The target is a DUF7668 domain-containing protein from Rhodospirillales, and the binder is a nanobody, numbered sequentially along its chain. Nothing here has been measured: every structure and outcome is a prediction.

Target sequence: MAKATRFSLSDGERQAIADLVGVLARGAFEDLVRDGRAGRLSAAELKRVIAQYGRRLTELPGSAFDLADCYRLEDKPEKLAIDLPLWTVEDGRSDLTLSLTLQRMGSEIALRIDDLHVL

Starting design: QVKLEESGGGLVQAGGSLRLSCAASGSTFGIYSIGWFRQAPGKEREFVADIMSRTGRTYYADSVKGRFTIYRDNYKNTVYLQMNSLKPEDTAVYYCNAYDRPELEDYWGQGTQVTVSS

Modelled complex:
Amino acid sequence: MAKATRFSLSDGERQAIADLVGVLARGAFEDLVRDGRAGRLSAAELKRVIAQYGRRLTELPGSAFDLADCYRLEDKPEKLAIDLPLWTVEDGRSDLTLSLTLQRMGSEIALRIDDLHVL
Amino acid sequence: QVKLEESGGGLVQAGGSLRLSCAASGSTFGIYSIGWFRQAPGKEREFVADIMSRTGRTYYADSVKGRFTIYRDNYKNTVYLQMNSLKPEDTAVYYCNAYDRPELEDYWGQGTQVTVSS
């Protein structure tokens, strides 16, 4: 079985992730539920986790993707898993971690949240 | 490969209870989370509840929180959904899902029907 390899995210992948984080930062959790990106979390659970963290999320800076932990399997090139820290107004980089699964579907990208938690 | 088999569905009066079971078999070591989704006729499938395999942390849809409890049996690779205070709007086919994140694979059960009469 081919091992996951280190790689950089494409511009399209970065944009999809940044857009999702922007929705989180704006508190528009119901939009993520409506379009399926909330995955295994509800709007209330996303709100609760972020509120319990006690900081205000911001959009990702461009440099945030240098800190993402990304992996892909050679035999499943259309899919990848991403773990990245979120950013806050108060502290910048945080230990609040967003876990995502991304799937390419031709020219389209499907993205979903797997977990949102403090390390 | 992971195989999921749901059971425990049925017909119940509003206010009643049911317990769904999802038995996982096969190569289950890489499972990241196991949870439940449901689909009512004419509607899109929706998230119900999830349990993280490593930590045991749980998540619930807003519509079921406080009424449903997800938990697992360490001895049987089985995840349960205890559904209390059932409402007619809980009527749906309930699907178990397991996500093997190291392999980037979702596995789905065949579904079990839950019908709540008013």

The nanobody's CDR3 loop lies across the target's strands and reaches a loop at Lys76. CDR2 meets target Asp115 and His117, while the framework touches Ser42 and Glu45. Target Arg40 sits among binder Ser33, Phe37, Phe47, Asp50, Asn97, Tyr99 and Asp106. Each variant is built on, and compared with, the best design so far: the incumbent.

Should Met52Ser with Asp106Tyr be a priority to make?

Result: No, predicted binding falls sharply. Binder Met52 rests against target Asp115, and CDR3's Asp106 forms salt bridges with target Arg40 and Arg112. Serine shortens the first side chain and tyrosine neutralizes the second. No reliable pose emerges, and either loss could be responsible.

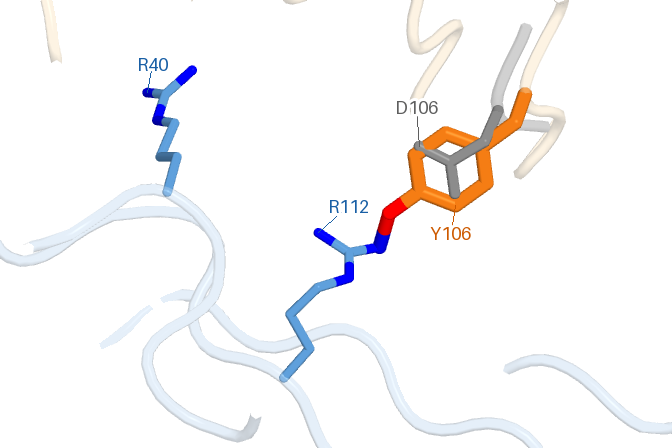
Asp106Tyr beside Arg40 and Arg112, with the old side chain gray, the new one orange and target residues blue. The close-ups each come from a single predicted structure, whose polar contacts are dashed; the discussion ignores those that don't recur across predictions.

Do Arg57Ala and Tyr99Phe make the binder less sticky?

Result: Yes, it is predicted to be far less sticky. Alanine cannot keep CDR2 Arg57's salt bridge to target Asp115. Phenylalanine keeps the ring of CDR3's Tyr99 but lacks the hydroxyl for hydrogen bonding to target Thr101. The variant's placement is uncertain.

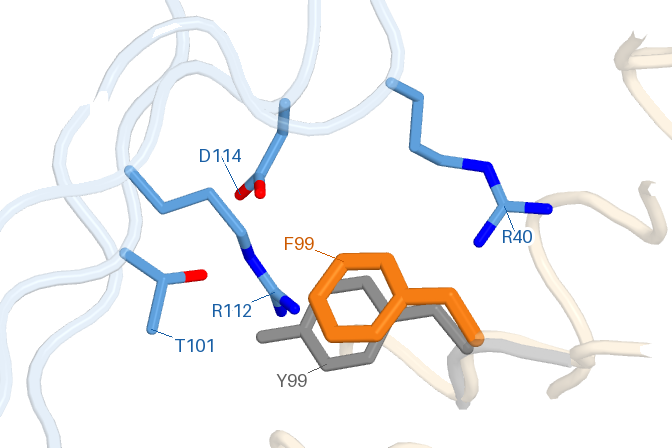
Tyr99Phe with target Arg40, Thr101, Arg112 and Asp114.

Would you expect Tyr99Gln and Glu103Tyr to loosen the hold?

Result: Yes, the modelled hold loosens greatly, with no dependable pose. Glutamine gives up the ring lying against target Arg40, Thr101 and Arg112, while tyrosine removes the charge that pairs CDR3's Glu103 with target Lys76.

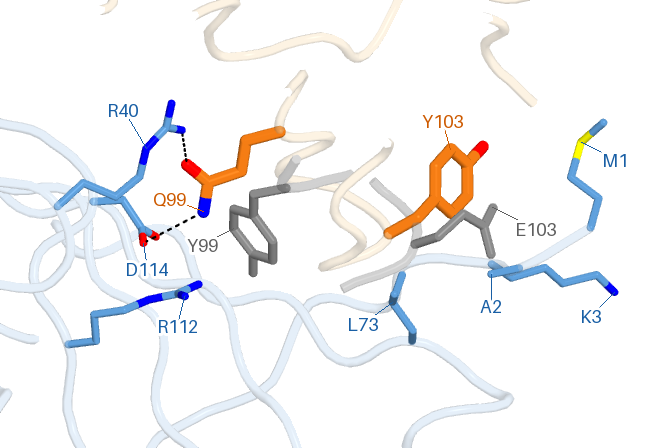
Glu103Tyr and Tyr99Gln near target Arg40, Leu73 and Arg112.

Does binding rise after Arg101Lys and Leu104Arg?

Result: No, computed binding falls steeply, and the pose is unresolved. Binder Arg101, in CDR3, pairs with target Asp83 and Asp114 and hydrogen-bonds to the backbone of Ile82 and Leu100. Lysine keeps the charge but lacks arginine's fork of donors. Leu104Arg puts a charge where leucine nestles against target Leu73, Lys79, Leu80 and Ala81.

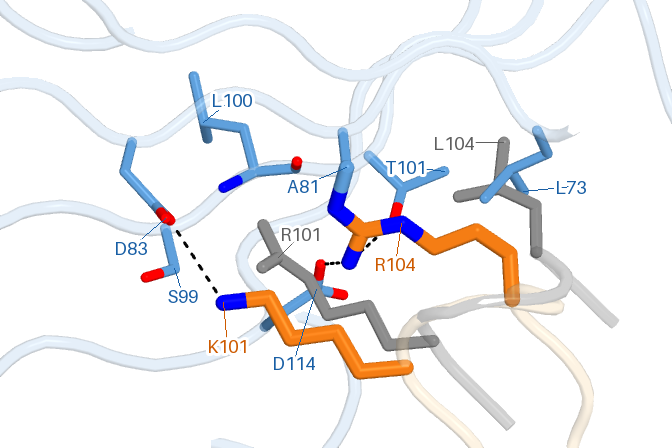
Leu104Arg and Arg101Lys with target Leu73, Ala81, Asp83 and Asp114.

With Tyr32Lys and Ala98Arg, does binding drop?

Result: Yes, a large drop is predicted. CDR1's Tyr32 leans on target Asp114, while CDR3's Ala98 has no consistent contact. Positive charges might seem to suit this acidic patch, yet the variant finds no convincing placement.

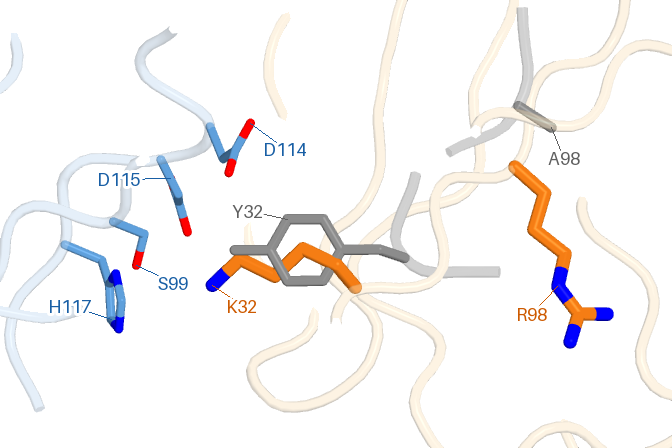
Tyr32Lys and Ala98Arg near target Asp114 and Asp115.

Does Tyr99His with Leu104Tyr deserve priority?

Result: No, expected binding is much weaker, without a trustworthy pose. Histidine offers a smaller ring toward target Thr101 and Arg112, and tyrosine brings a larger, more polar group to the patch around Leu73. Either could spoil CDR3's fit.

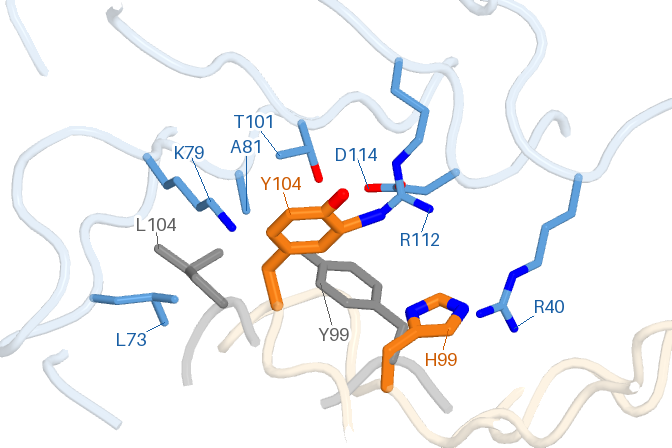
Leu104Tyr and Tyr99His with target Leu73, Lys79, Thr101 and Arg112.

Is the binder less sticky with Met52Arg and Glu103Thr?

Result: Yes, it is predicted to be less sticky. Binder Arg52 gains a salt bridge to target Asp115 and a hydrogen bond to Asp114's backbone. However, binder Arg57 and Tyr59 lose their bonds to Asp115, with Arg57 moving toward target Glu45 and the like-charged Arg48. Binder Thr103 keeps the backbone bond to target Lys76 but loses the salt bridge. The new arginine seems to displace existing partners.

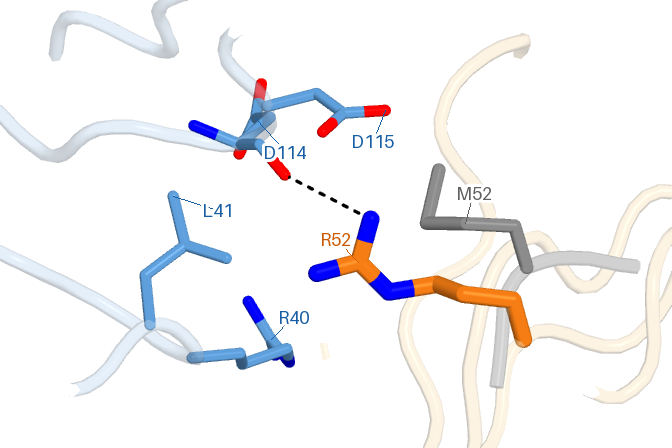
Met52Arg beside target Asp114 and Asp115.

Will Tyr32Phe and Pro102Trp loosen the binder's hold?

Result: No, the modelled hold tightens, and this variant becomes the incumbent. Binder Phe32 now touches target Asp115 as well as Asp114. In CDR3, Pro102 only grazed target Tyr71 and Leu73, whereas Trp102 lies against Tyr71 and makes a backbone hydrogen bond to it. Proline lacks a backbone NH, so replacing it plausibly helps, though the two mutations share the credit.

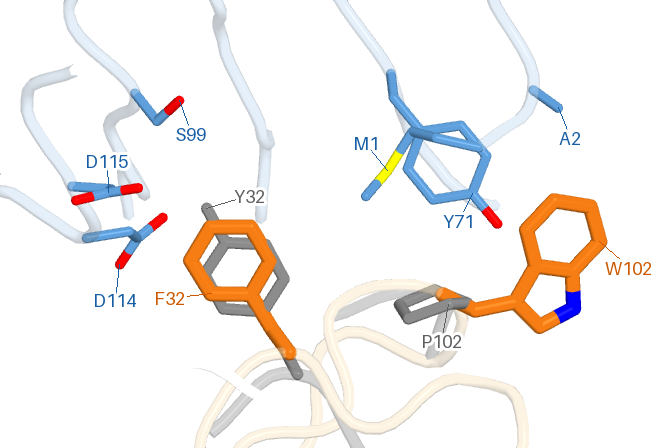
Tyr32Phe and Pro102Trp with target Tyr71, Asp114 and Asp115.

Do Asp50Asn and Arg101Tyr raise binding?

Result: No, predicted binding plunges, and no pose can be trusted. Each mutation neutralizes a charge: CDR2's Asp50 pairs with target Arg40, and binder Arg101 with target Asp83 and Asp114.

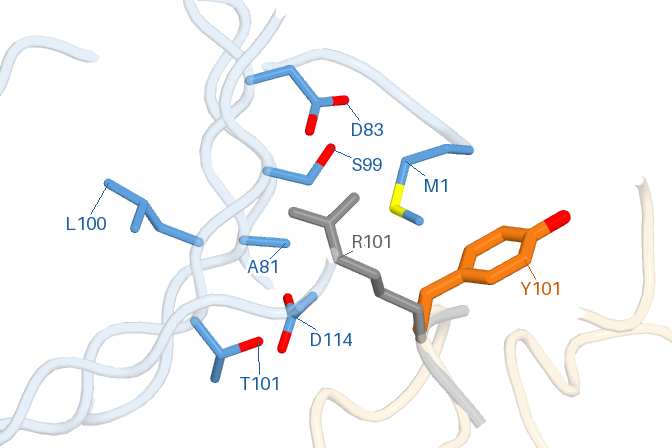
Arg101Tyr, overlaid on the earlier pose, near target Asp83 and Asp114.

Does binding drop with Phe29Ser and Leu104Ile?

Result: Yes, computed binding drops heavily. CDR1 position 29 has no lasting target contact either way. Binder Leu104 touches target Tyr71, Leu73 and Lys79, but Ile104 keeps none of these, and Trp102's backbone bond to Tyr71 disappears too. Isoleucine's branch near the backbone may unsettle CDR3, although an indirect effect of Ser29 remains possible.

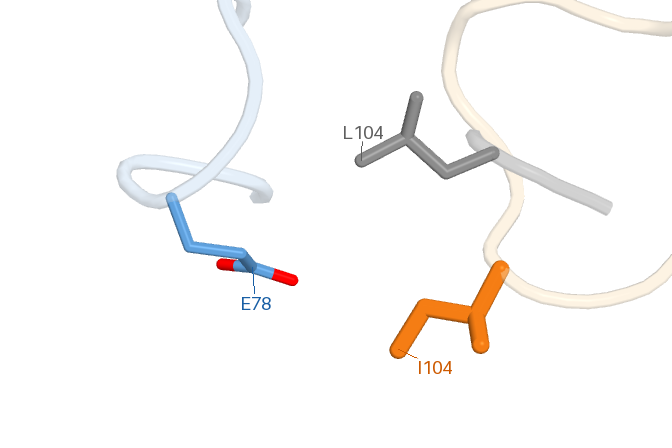
Leu104Ile near target Glu78, with the old binder overlaid on the new pose.

Should Phe32Tyr with Arg101Tyr be prioritized?

Result: No, expected binding falls a long way, leaving the pose uncertain. Position 32 merely regains the tyrosine that sat against target Asp114 at the start. Suspicion therefore falls mainly on binder Tyr101, which cannot form arginine's salt bridges.

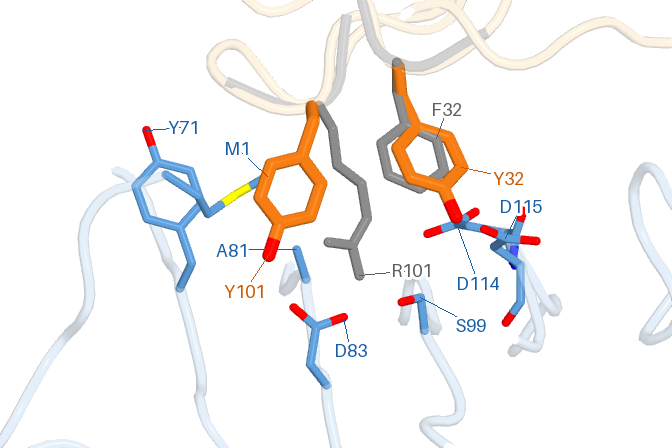
Arg101Tyr and Phe32Tyr, overlaid on the earlier pose, near target Asp83, Asp114 and Asp115.

Do Tyr59Val and Arg101Lys reduce stickiness?

Result: Yes, greatly, in the prediction, and no clear pose remains. CDR2's Tyr59 rests against target Leu41 and Glu45 and hydrogen-bonds to Asp115 and Leu116's backbone. Valine has neither the reach nor the hydroxyl, and lysine again offers fewer donors at binder position 101.

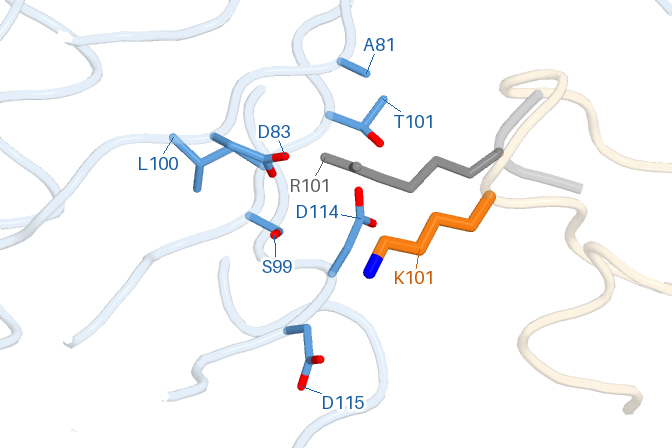
Arg101Lys with target Asp83, Leu100 and Asp114.

Would Tyr59Phe and Tyr99Glu loosen the hold?

Result: Yes, the modelled hold is far looser, with no settled placement. Phenylalanine lacks the hydroxyl to bond with target Asp115 and Leu116. Glutamate at binder position 99 removes a ring and brings negative charge near target Asp114, which may repel it.

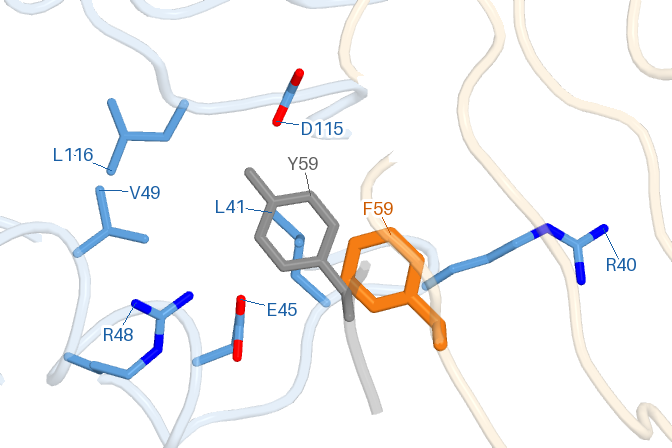
Tyr59Phe among target Leu41, Glu45, Asp115 and Leu116.

Does binding rise with Arg57Leu and Tyr59Leu?

Result: No, it is predicted to fall sharply, and the pose is unreliable. Both original CDR2 residues make polar bonds to target Asp115. Leucine can supply neither, probably leaving that carboxylate poorly partnered.

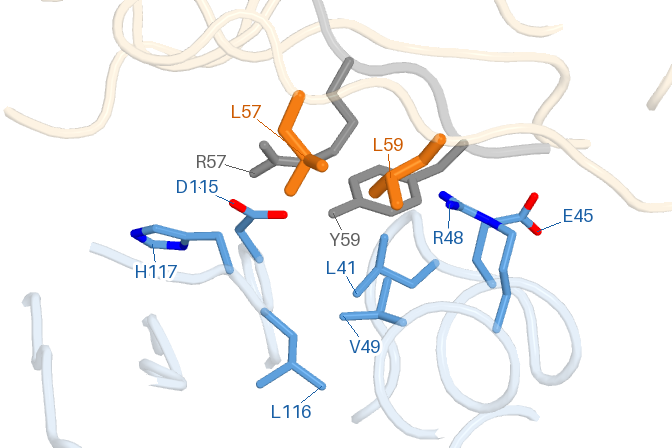
Tyr59Leu and Arg57Leu near target Asp115, Leu116 and His117.

After Thr55Gly and Trp102Leu, does binding drop?

Result: No, computed binding climbs, making this the incumbent. CDR2 position 55 has no regular target contact before or after. Binder Leu102 keeps the backbone bond to target Tyr71 but gives up tryptophan's packing, and binder Asp106 loses its salt bridge to target Arg40. The contacts do not explain the gain, but they suggest the large ring is dispensable.

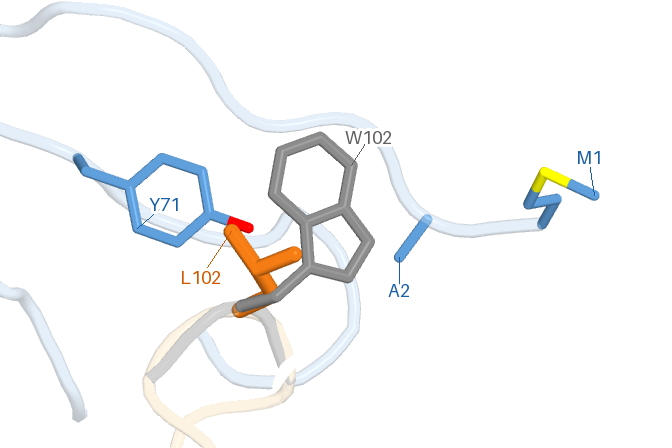
Trp102Leu with target Met1, Ala2 and Tyr71.

Is Asp50Asn with Arg101Asn worth prioritizing?

Result: No, expected binding is far weaker, with no credible pose. Asparagine can hydrogen-bond, but it cannot replace the salt bridges to target Arg40, Asp83 and Asp114, and it is much shorter than binder Arg101.

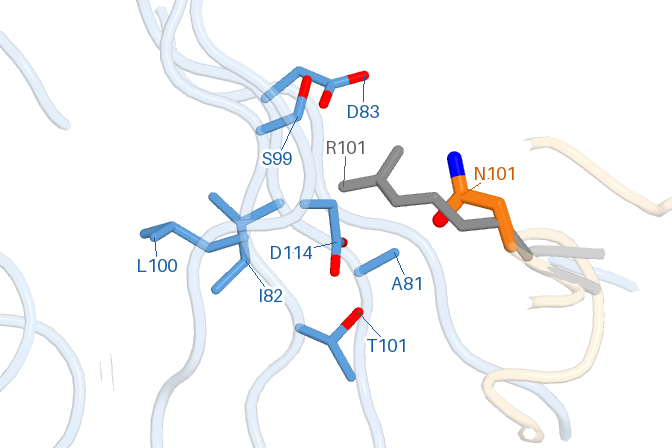
Arg101Asn, overlaid on the earlier pose, near target Ile82, Asp83 and Asp114.

Do Thr58Ile and Leu104Phe leave the binder less sticky?

Result: Yes, much less sticky by prediction. CDR2 position 58 only brushes the target either way. Binder Phe104 keeps leucine's contacts and adds target Leu80, Ala81 and Thr101. Elsewhere, binder Phe47 leaves target Leu41, and hydrogen bonds from binder Arg57 to His117 and Tyr60 to Ser42 vanish. Either mutation may shift the whole binder, outweighing the extra local packing.

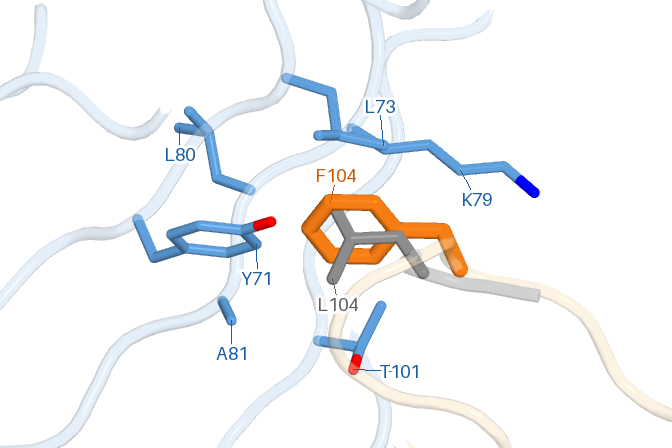
Leu104Phe among target Tyr71, Leu73, Lys79 and Ala81.

The best design overall is the Thr55Gly and Trp102Leu variant, differing from the start by Tyr32Phe, Thr55Gly and Pro102Leu. Its interface is confidently modelled, and its predicted binding is far better than the starting design's.

Final design: QVKLEESGGGLVQAGGSLRLSCAASGSTFGIFSIGWFRQAPGKEREFVADIMSRGGRTYYADSVKGRFTIYRDNYKNTVYLQMNSLKPEDTAVYYCNAYDRLELEDYWGQGTQVTVSS

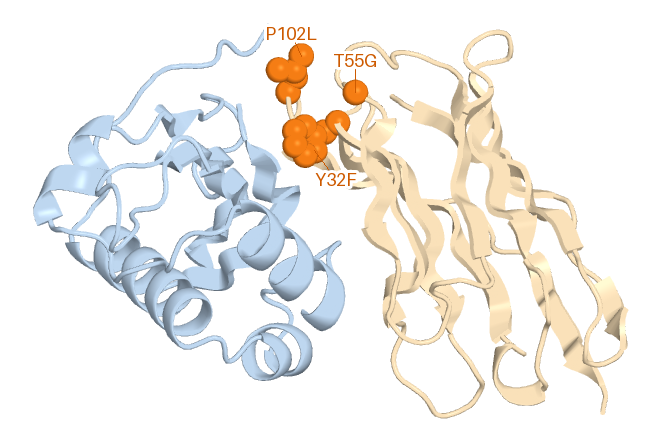
The final complex, with the target pale blue, the binder pale orange and side chains that differ from the start as orange spheres.

So what does this target want? Because mutations came in pairs, preferences at single positions are inferences. The predictions favor matching its charges, with binder Arg101 for target Asp83 and Asp114, Arg57 for Asp115, Asp50 for Arg40, Asp106 for Arg112, and glutamates at 103 and 105 near Lys76. They favor tyrosines at binder positions 59 and 99, which combine packing with hydrogen bonds to target Asp115 and Thr101 respectively.

They also favor phenylalanine at binder position 32, methionine at 52 and leucine at 104, along with glycine at 55 and a residue at 102, such as leucine, whose backbone can bond to target Tyr71. They argue against neutralizing the charged anchors, treating lysine as a substitute for Arg101, crowding more positive charge around target Asp114 and Asp115, or changing Leu104's shape, even when that adds contacts.